# Reading a nanobody interface on a Celiavirus minor tail protein

A tyrosine sits just after a proline, where a loop of the Celiavirus minor tail protein turns into a strand. Around it lies the site targeted by a nanobody, our binder. Every structure and binding effect described here is computed, and nothing has been measured.

Target sequence, possibly a single domain: MSTIPYRLYNGTVNTGGPYVYWSGPAGMRVRLTHLVCCNTDTSPITLRIVVAGSSPLVIVPDVEIPASGIFTLDTPIDLGVEADLAWSASDTGLHLYLSGVISDS

Starting nanobody: QVQLQESGGGLVQPGGSLRLSCAASGSDISRYYMGWYRQPPGKQREWVATIFPGNFTEYADSVKGRFAISRDNAKNTVYLQMNDLKPEDTAVYYCNAQRRYAQSWGQGTQVTVSS

Predicted starting complex, target first:
Amino acid sequence: MSTIPYRLYNGTVNTGGPYVYWSGPAGMRVRLTHLVCCNTDTSPITLRIVVAGSSPLVIVPDVEIPASGIFTLDTPIDLGVEADLAWSASDTGLHLYLSGVISDS
Amino acid sequence: QVQLQESGGGLVQPGGSLRLSCAASGSDISRYYMGWYRQPPGKQREWVATIFPGNFTEYADSVKGRFAISRDNAKNTVYLQMNDLKPEDTAVYYCNAQRRYAQSWGQGTQVTVSS
């Protein structure tokens, strides 16, 4: 078994509802270790992130990030095997950074 | 590869109803995230509704309580029931299918709400 430190996602957050923007590699367990979201706009923007699938679970529940603000989540979350992550925002301007560990299942 | 074909669009008066259908072929949609999006005239495409593989649904705030997304896996088809239609619902409506990093779009069906 091996664990690999991994950048899960760097990018913008789409407006509106959830799209699956990240899926874990087949057969691999994923642990989300760090989440950073930066609001580069001049107005507050909300962020929503869910672990998708048949019975989705919210991990970031429409959190309002102030203008020029940063939201962080540093509590590790075990996402399990082949996790799907979906996110959305109330406006454009959020940059999302997700880091984690990927290991054999 | 999933191919998607929308149907059921048309002209309707305010307060009226329409039901859109999205027939899928090429793959079984039971494991897909299925969604409806719309592009109003002169505006960017916007999300309307999603149905997750396990029948969980989410809606844009502007359509909650008026629209209902559903799927029939046996017919490989997704529906959007649109009630209490308003002029601002006028748009081309697109069906979307997503699984992992793969996604497909339909060609769109026009919905026009006017007197």
């Amino acid at each position: 078994m091996s664990t690999i430190p991994y950048r899960l996602y760097n990018g913008t957050v789409n407006t509106g509802g959830p799209y699956v923007y990240w899926s874990g590699p087949a057969g691999m367990r994923v642990r989300l270790t760090h989440l950073v979201c930066c609001n580069t706009d001049t107005s507050p923007i909300t962020l929503r992130i869910v672990v998708a699938g048949s019975s989705p679970l919210v991990i970031v529940p429409d959190v309002e990030i102030p203008a020029s603000g940063i939201f962080t989540l540093d509590t590790p979350i075990d996402l399990g095997v082949e996790a799907d992550l979906a996110w959305s925002a109330s406006d454009t301007g959020l940059h999302l950074y997700l880091s984690g560990v990927i290991s054999d299942s | 590869q999933v191919q998607l074909q929308e149907s059921g669009g048309g002209l309707v008066q305010p307060g009226g109803s329409l039901r859109l259908s999205c027939a899928a072929s090429g793959s079984d949609i039971s494991r897909y995230y299925m969604g409806w999006y719309r592009q109003p005239p002169g505006k960017q495409r916007e999300w309307v509704a999603t149905i997750f593989p396990g029948n969980f649904t989410e809606y844009a705030d502007s359509v909650k309580g008026r629209f209902a997304i559903s799927r029939d896996n046996a017919k490989n088809t997704v529906y959007l029931q649109m009630n209490d239609l308003k002029p601002e619902d006028t748009a081309v409506y697109y069906c979307n299918a997503q699984r992992r990093y793969a996604q497909s779009w339909g060609q769109g069906t026009q919905v026009t709400v006017s007197s």

Numbering runs sequentially along each chain, without an antibody scheme. All edits are in the binder, and each variant is made from and compared with the current lead, initially the starting nanobody.

## CDR1 and the target's Tyr19–Val20 strand

What happens with asparagine in place of Tyr33 and proline in place of Gly54?

Prediction: Computed binding goes down sharply, and no reliable complex emerges. Tyr33 packs against target Val20 and Ala52 and hydrogen-bonds to Gly53 and Asp84. Asparagine may lack the reach, or proline may strain CDR2.

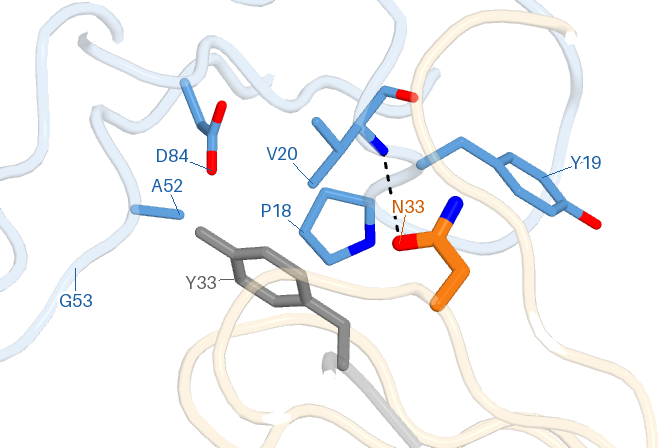
Asparagine in place of Tyr33 near target Val20, Gly53 and Asp84, with the old side chain gray, the new orange and the target blue. Throughout, dashed lines are the polar contacts of just the one model drawn; only those that persist from model to model count as bonds in the text.

How about isoleucine in place of Gln98, in CDR3?

Prediction: The variant is predicted to bind more weakly, and its placement is uncertain. Glutamine hydrogen-bonds to the backbone of target Val20, which isoleucine's hydrocarbon side chain cannot do.

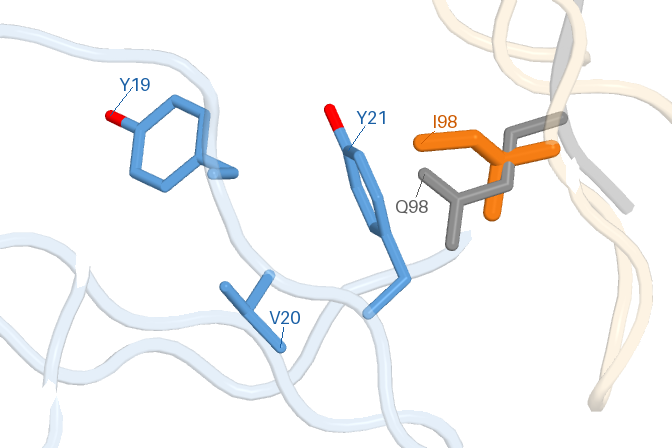
Isoleucine in place of Gln98, beside target Tyr19, Val20 and Tyr21.

Suppose we combine leucine in place of Tyr33, tyrosine in place of Phe52 and asparagine in place of Gln98?

Prediction: Computed binding goes up, and this becomes the current lead. Leu33 gives up tyrosine's hydrogen bonds and packs on target Tyr19 and Val20. Tyr52 adds target Val50 to its contacts with Pro18, Ala52 and Pro56. Asn98 keeps the Val20 backbone bond and also meets Tyr19. Closer packing may explain the gain, but no single edit can claim it.

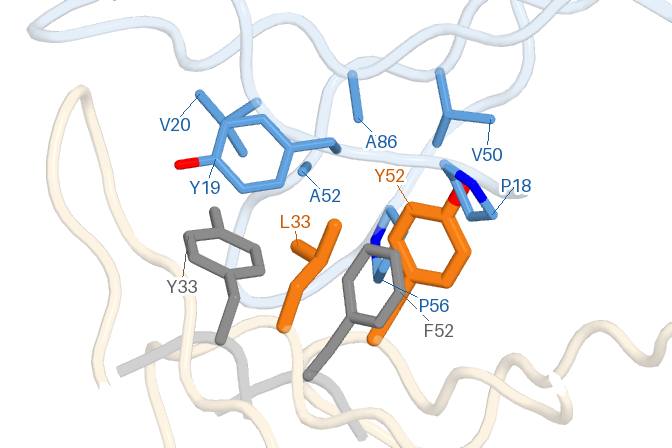
Leucine in place of Tyr33 and tyrosine in place of Phe52, near target Tyr19, Val20 and Val50.

What follows from methionine in place of Leu33, phenylalanine in place of Asn98 and tryptophan in place of Gln103?

Prediction: The predicted effect is strongly negative, with no dependable pose. All three original residues touch target Tyr19, so larger ones may crowd it. Phenylalanine also cannot make asparagine's hydrogen bond.

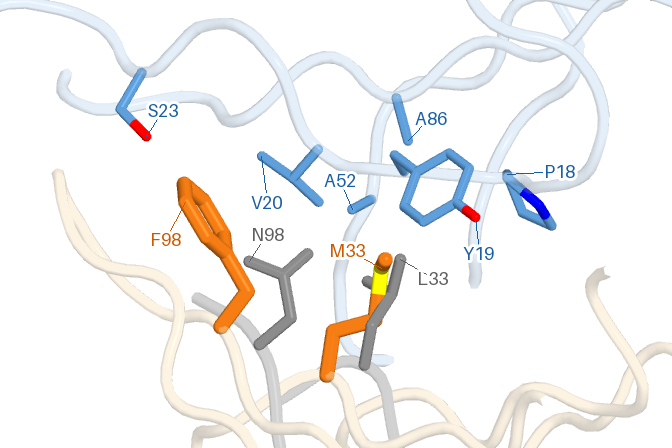
Methionine in place of Leu33 and phenylalanine in place of Asn98, around target Tyr19 and Val20.

And histidine in place of Asn98, by itself?

Prediction: This is far less likely to bind, by the model. Histidine keeps the same target contacts, including the Val20 bond, so these do not explain the drop. Binder Tyr52 loses target Pro18 and binder Glu58 stops packing on Arg48, suggesting that the ring shifts the nanobody.

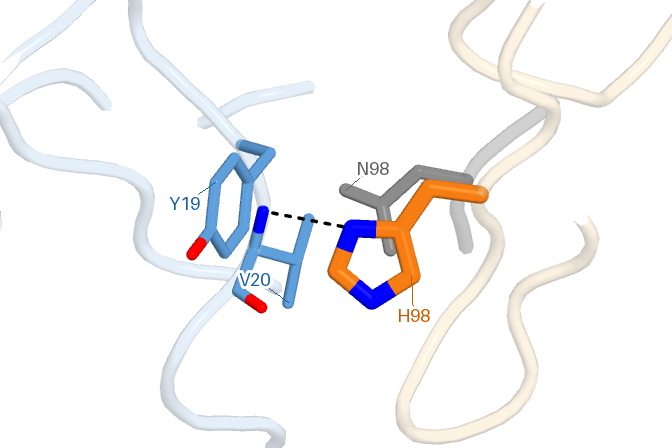
Histidine in place of Asn98, beside target Tyr19 and Val20.

## Contacts of CDR2 and CDR3

What do we get from asparagine in place of Tyr52, lysine in place of Pro53 and lysine in place of Arg100?

Prediction: Computed binding falls steeply, and the pose is unresolved. Asparagine probably cannot cover the nonpolar target patch under Tyr52. Pro53's contact with target Gly53 and Arg100's salt bridge to Glu82 are also at stake.

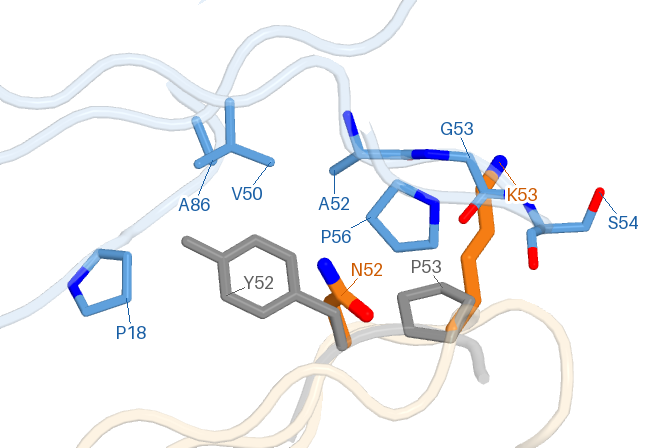
Asparagine in place of Tyr52 and lysine in place of Pro53, overlaid on the lead's pose near target Val50, Gly53 and Pro56.

Now, aspartate in place of Tyr52, histidine in place of Pro53 and glutamine in place of Asn98?

Prediction: The set is predicted to impair binding severely, leaving no trustworthy pose. Gln98 already worked in the starting complex, so suspicion falls more on CDR2, where aspartate would bring charge to a nonpolar patch.

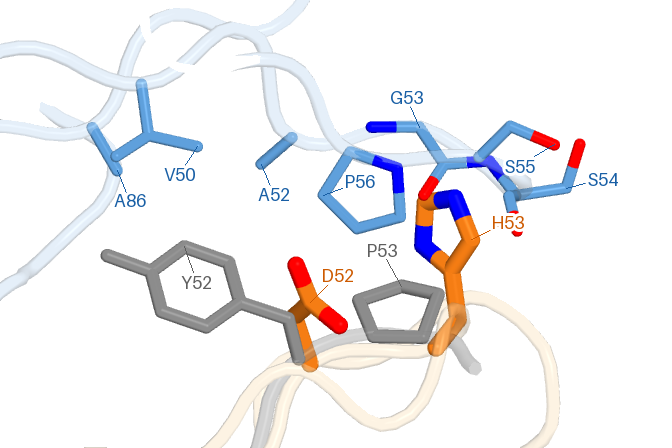
Aspartate in place of Tyr52 and histidine in place of Pro53, overlaid on the lead's pose near target Ala52, Gly53 and Pro56.

How do histidine in place of Tyr52 and arginine in place of Tyr101 fare?

Prediction: The pair is predicted to bind much more weakly. His52 retains target Ala52 and Pro56 but loses Pro18 and Val50. Arg101 packs on target Tyr21 and Trp22 and trades the Ser23 backbone bond for one to Tyr19. Either change could be costly.

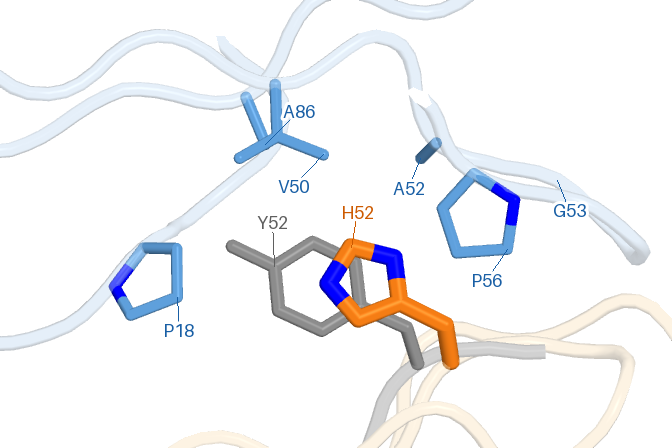
Histidine in place of Tyr52, near target Pro18, Val50, Ala52 and Pro56.

What about threonine in place of Ala102?

Prediction: Computed binding is essentially unchanged, and the current lead stays. Alanine only grazes target Tyr19 and threonine makes no lasting contact, so this position seems peripheral.

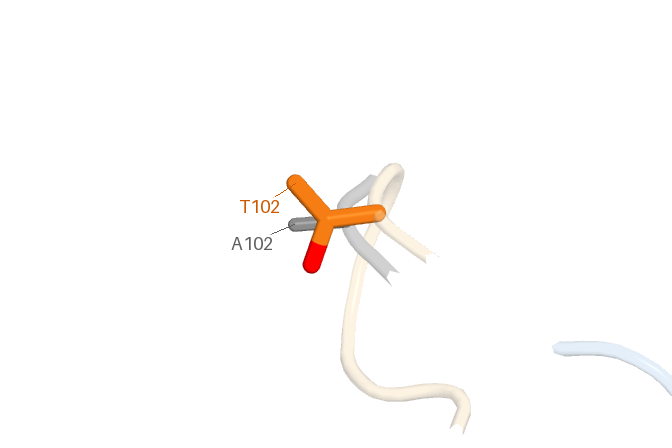
Threonine in place of Ala102, with no target residue near enough to draw.

Where do serine in place of Phe56 and tyrosine in place of Asn98 take us?

Prediction: The effect is predicted to be very negative, with no settled complex. Serine removes a ring lying on target Val50, Pro56 and Val58, while tyrosine may be too bulky beside Val20.

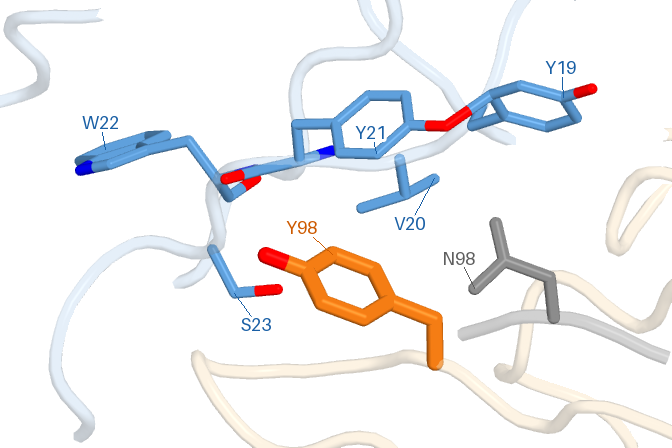
Tyrosine in place of Asn98, along target Tyr19 to Ser23.

What comes of valine in place of Tyr52 and aspartate in place of Glu58?

Prediction: Binding becomes much less likely, by the model, and the arrangement is uncertain. Valine offers less packing surface, and the shorter acid may fall short of Glu58's salt-bridge partner, target Arg48.

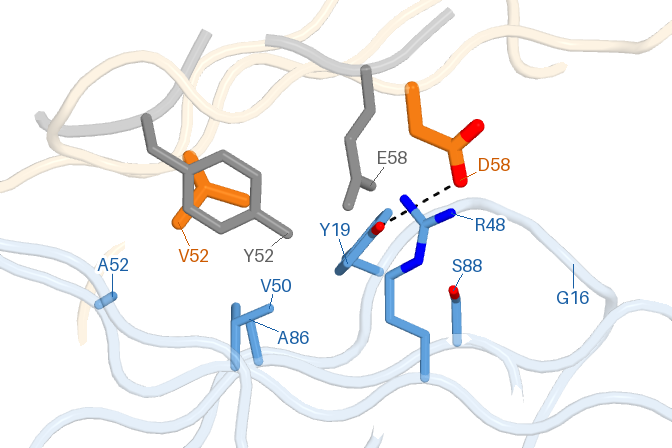
Valine in place of Tyr52 and aspartate in place of Glu58, near target Arg48, Val50 and Ala52.

What does histidine in place of Arg100 do?

Prediction: It is predicted to improve binding and is carried into the current lead. Arginine's salt bridge to target Glu82 and bond to Gly24 disappear. Histidine instead packs along Tyr21, Trp22 and Ser23 and hydrogen-bonds to the Tyr21 backbone, while binder Gly54 gains a backbone bond to target Ser54. A compact ring against the strand apparently outweighs the charge pair.

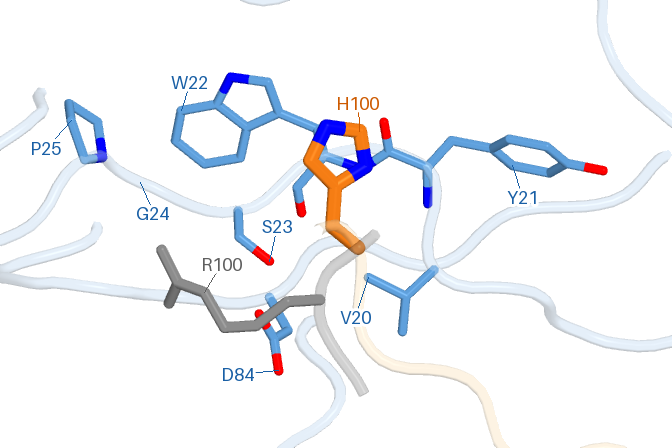
Histidine in place of Arg100, beside target Tyr21, Trp22 and Ser23.

What if we put phenylalanine in place of each of Tyr52, Asn96 and Asn98?

Prediction: Computed binding drops greatly, with no credible pose. Phe52 was tolerated at the start, so the likelier trouble is the added bulk near target Tyr19 and the removal of Asn98's hydrogen-bonding amide.

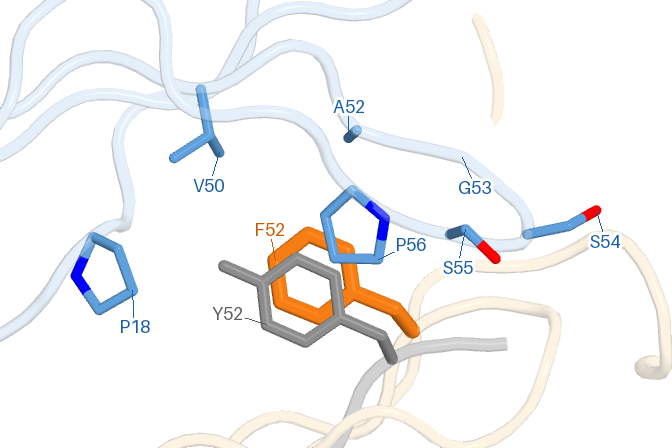
Phenylalanine in place of Tyr52, near target Ala52, Ser55 and Pro56.

And glycine in place of Tyr52, glutamate in place of Gly54 and glycine in place of Arg99?

Prediction: The variant is predicted to bind far more weakly and cannot be placed reliably. The glycines remove a packing ring and Arg99's salt bridge to target Asp84. Glutamate may also disturb the backbone bond to target Ser54.

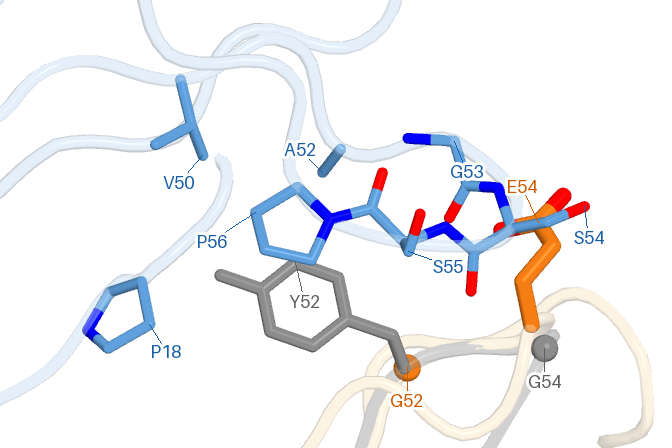
Glycine in place of Tyr52 and glutamate in place of Gly54, overlaid on the lead's pose near target Ala52, Ser54 and Pro56.

## Around the target's Pro18 and Gly53 loops

What is the effect of leucine in place of Thr50?

Prediction: The predicted effect is negative. Both residues pack on target Pro18, and binder His100 even gains contacts with Glu82 and Asp84. The contacts leave this loss unexplained.

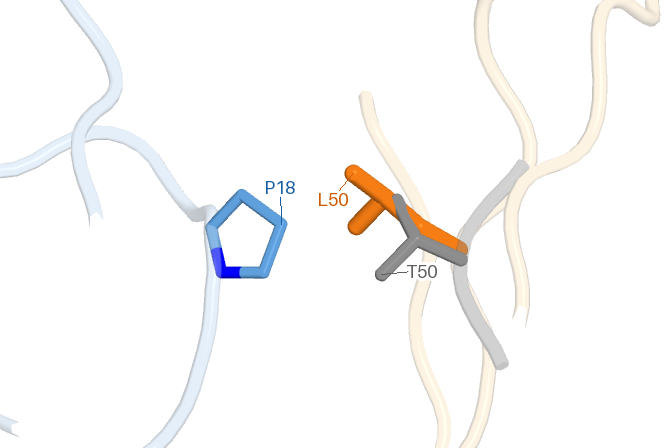
Leucine in place of Thr50, against target Pro18.

Consider glycine in place of Tyr52, tyrosine in place of Asn98 and serine in place of Tyr101: what results?

Prediction: These edits are predicted to impair binding heavily, and no convincing pose appears. Rings that pack on target Pro56 and Ser23 are gone, and a new one may crowd Val20.

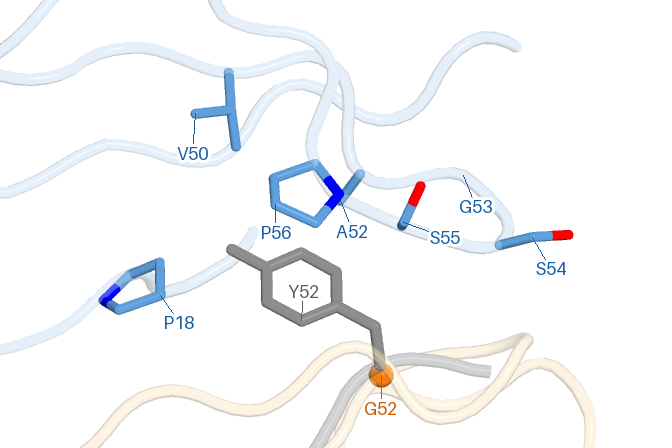
Glycine in place of Tyr52, overlaid on the lead's pose near target Ala52, Ser55 and Pro56.

How does the model treat serine in place of Pro53 and arginine in place of Gln103?

Prediction: The variant is predicted to bind more tightly and becomes the current lead. Proline merely packs on target Gly53, whereas serine, with a backbone NH and a hydroxyl, hydrogen-bonds to the Gly53 and Ser54 backbone. Arg103 loses glutamine's bond to target Tyr19 but still packs there and bonds to the Val20 backbone. Binder His100 also gains a bond to target Asp84. Either edit, or both, may be responsible.

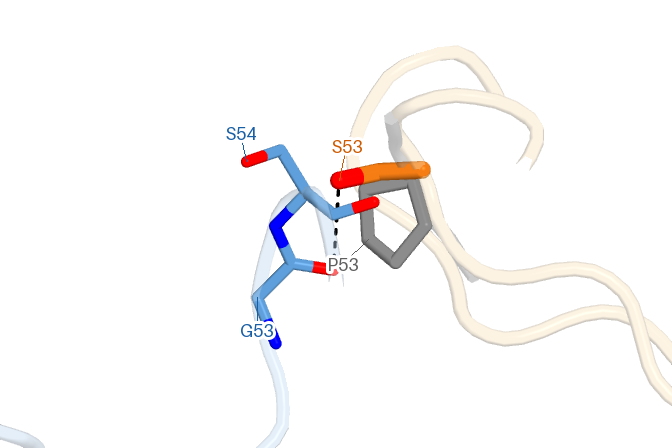
Serine in place of Pro53, beside target Gly53 and Ser54.

What about glycine in place of both Leu33 and Ser53, with methionine in place of Asn98?

Prediction: Computed binding goes far down, and the pose is in doubt. Leu33 by now only brushes the target, so losing the hydrogen-bonding side chains of Ser53 and Asn98 seems the likelier cause.

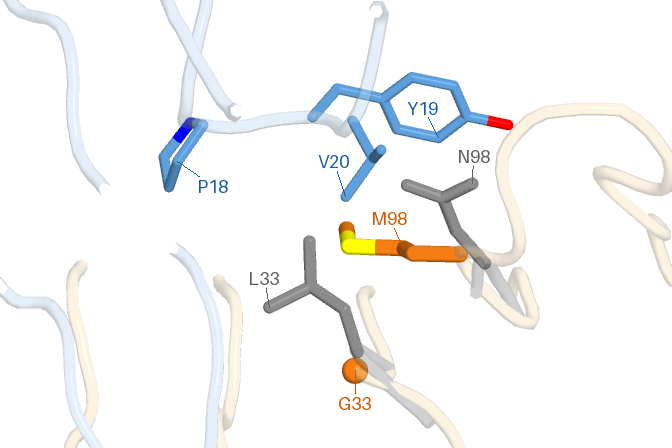
Methionine in place of Asn98 and glycine in place of Leu33, overlaid on the lead's pose near target Pro18, Tyr19 and Val20.

Does tyrosine in place of Phe56 change anything?

Prediction: Predicted binding stays about level, and Phe56 is kept. Both rings rest on target Ser55 and Pro56, and the hydroxyl finds no partner there.

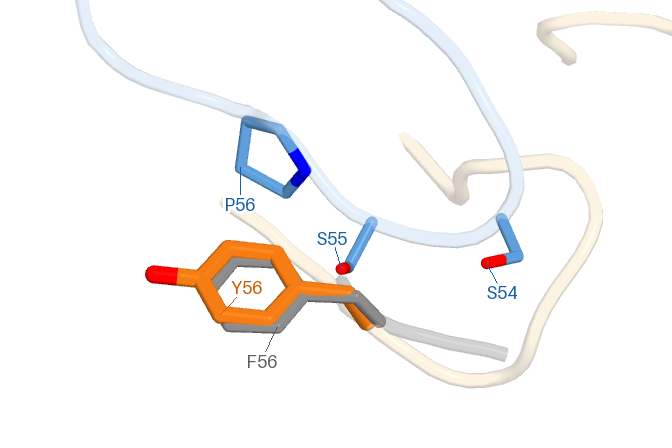
Tyrosine in place of Phe56, against target Ser55 and Pro56.

## The whole interface

The best design carries Leu33, Tyr52, Ser53, Asn98, His100 and Arg103. It is predicted to bind much more tightly than the start, with a confidently modelled interface.

Its sequence: QVQLQESGGGLVQPGGSLRLSCAASGSDISRYLMGWYRQPPGKQREWVATIYSGNFTEYADSVKGRFAISRDNAKNTVYLQMNDLKPEDTAVYYCNANRHYARSWGQGTQVTVSS

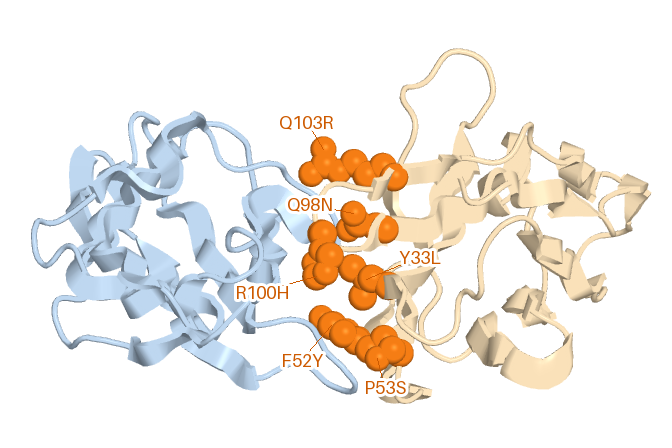
The final complex, with the target pale blue, the binder pale orange and the changed side chains as orange spheres.

Along the target's Tyr19–Ser23 strand, the predictions favor hydrogen bonds to the backbone combined with close packing. That means a small amide at binder position 98, with Tyr101 and Arg103 alongside. At 100 they prefer histidine, which ends up against target Asp84, to arginine.

Over target Pro18, Ala52 and Pro56, they favor aromatic cover from binder Trp47, Tyr52 and phenylalanine or tyrosine at 56. Binder Ser53 and Gly54 supply bonds to the target's Gly53–Ser54 backbone, and Glu58 pairs with target Arg48.

The predictions argue against rings or nonpolar side chains at binder position 98 and against leucine at 50. Small or charged residues at 52 also look best avoided, though they appear only alongside other edits.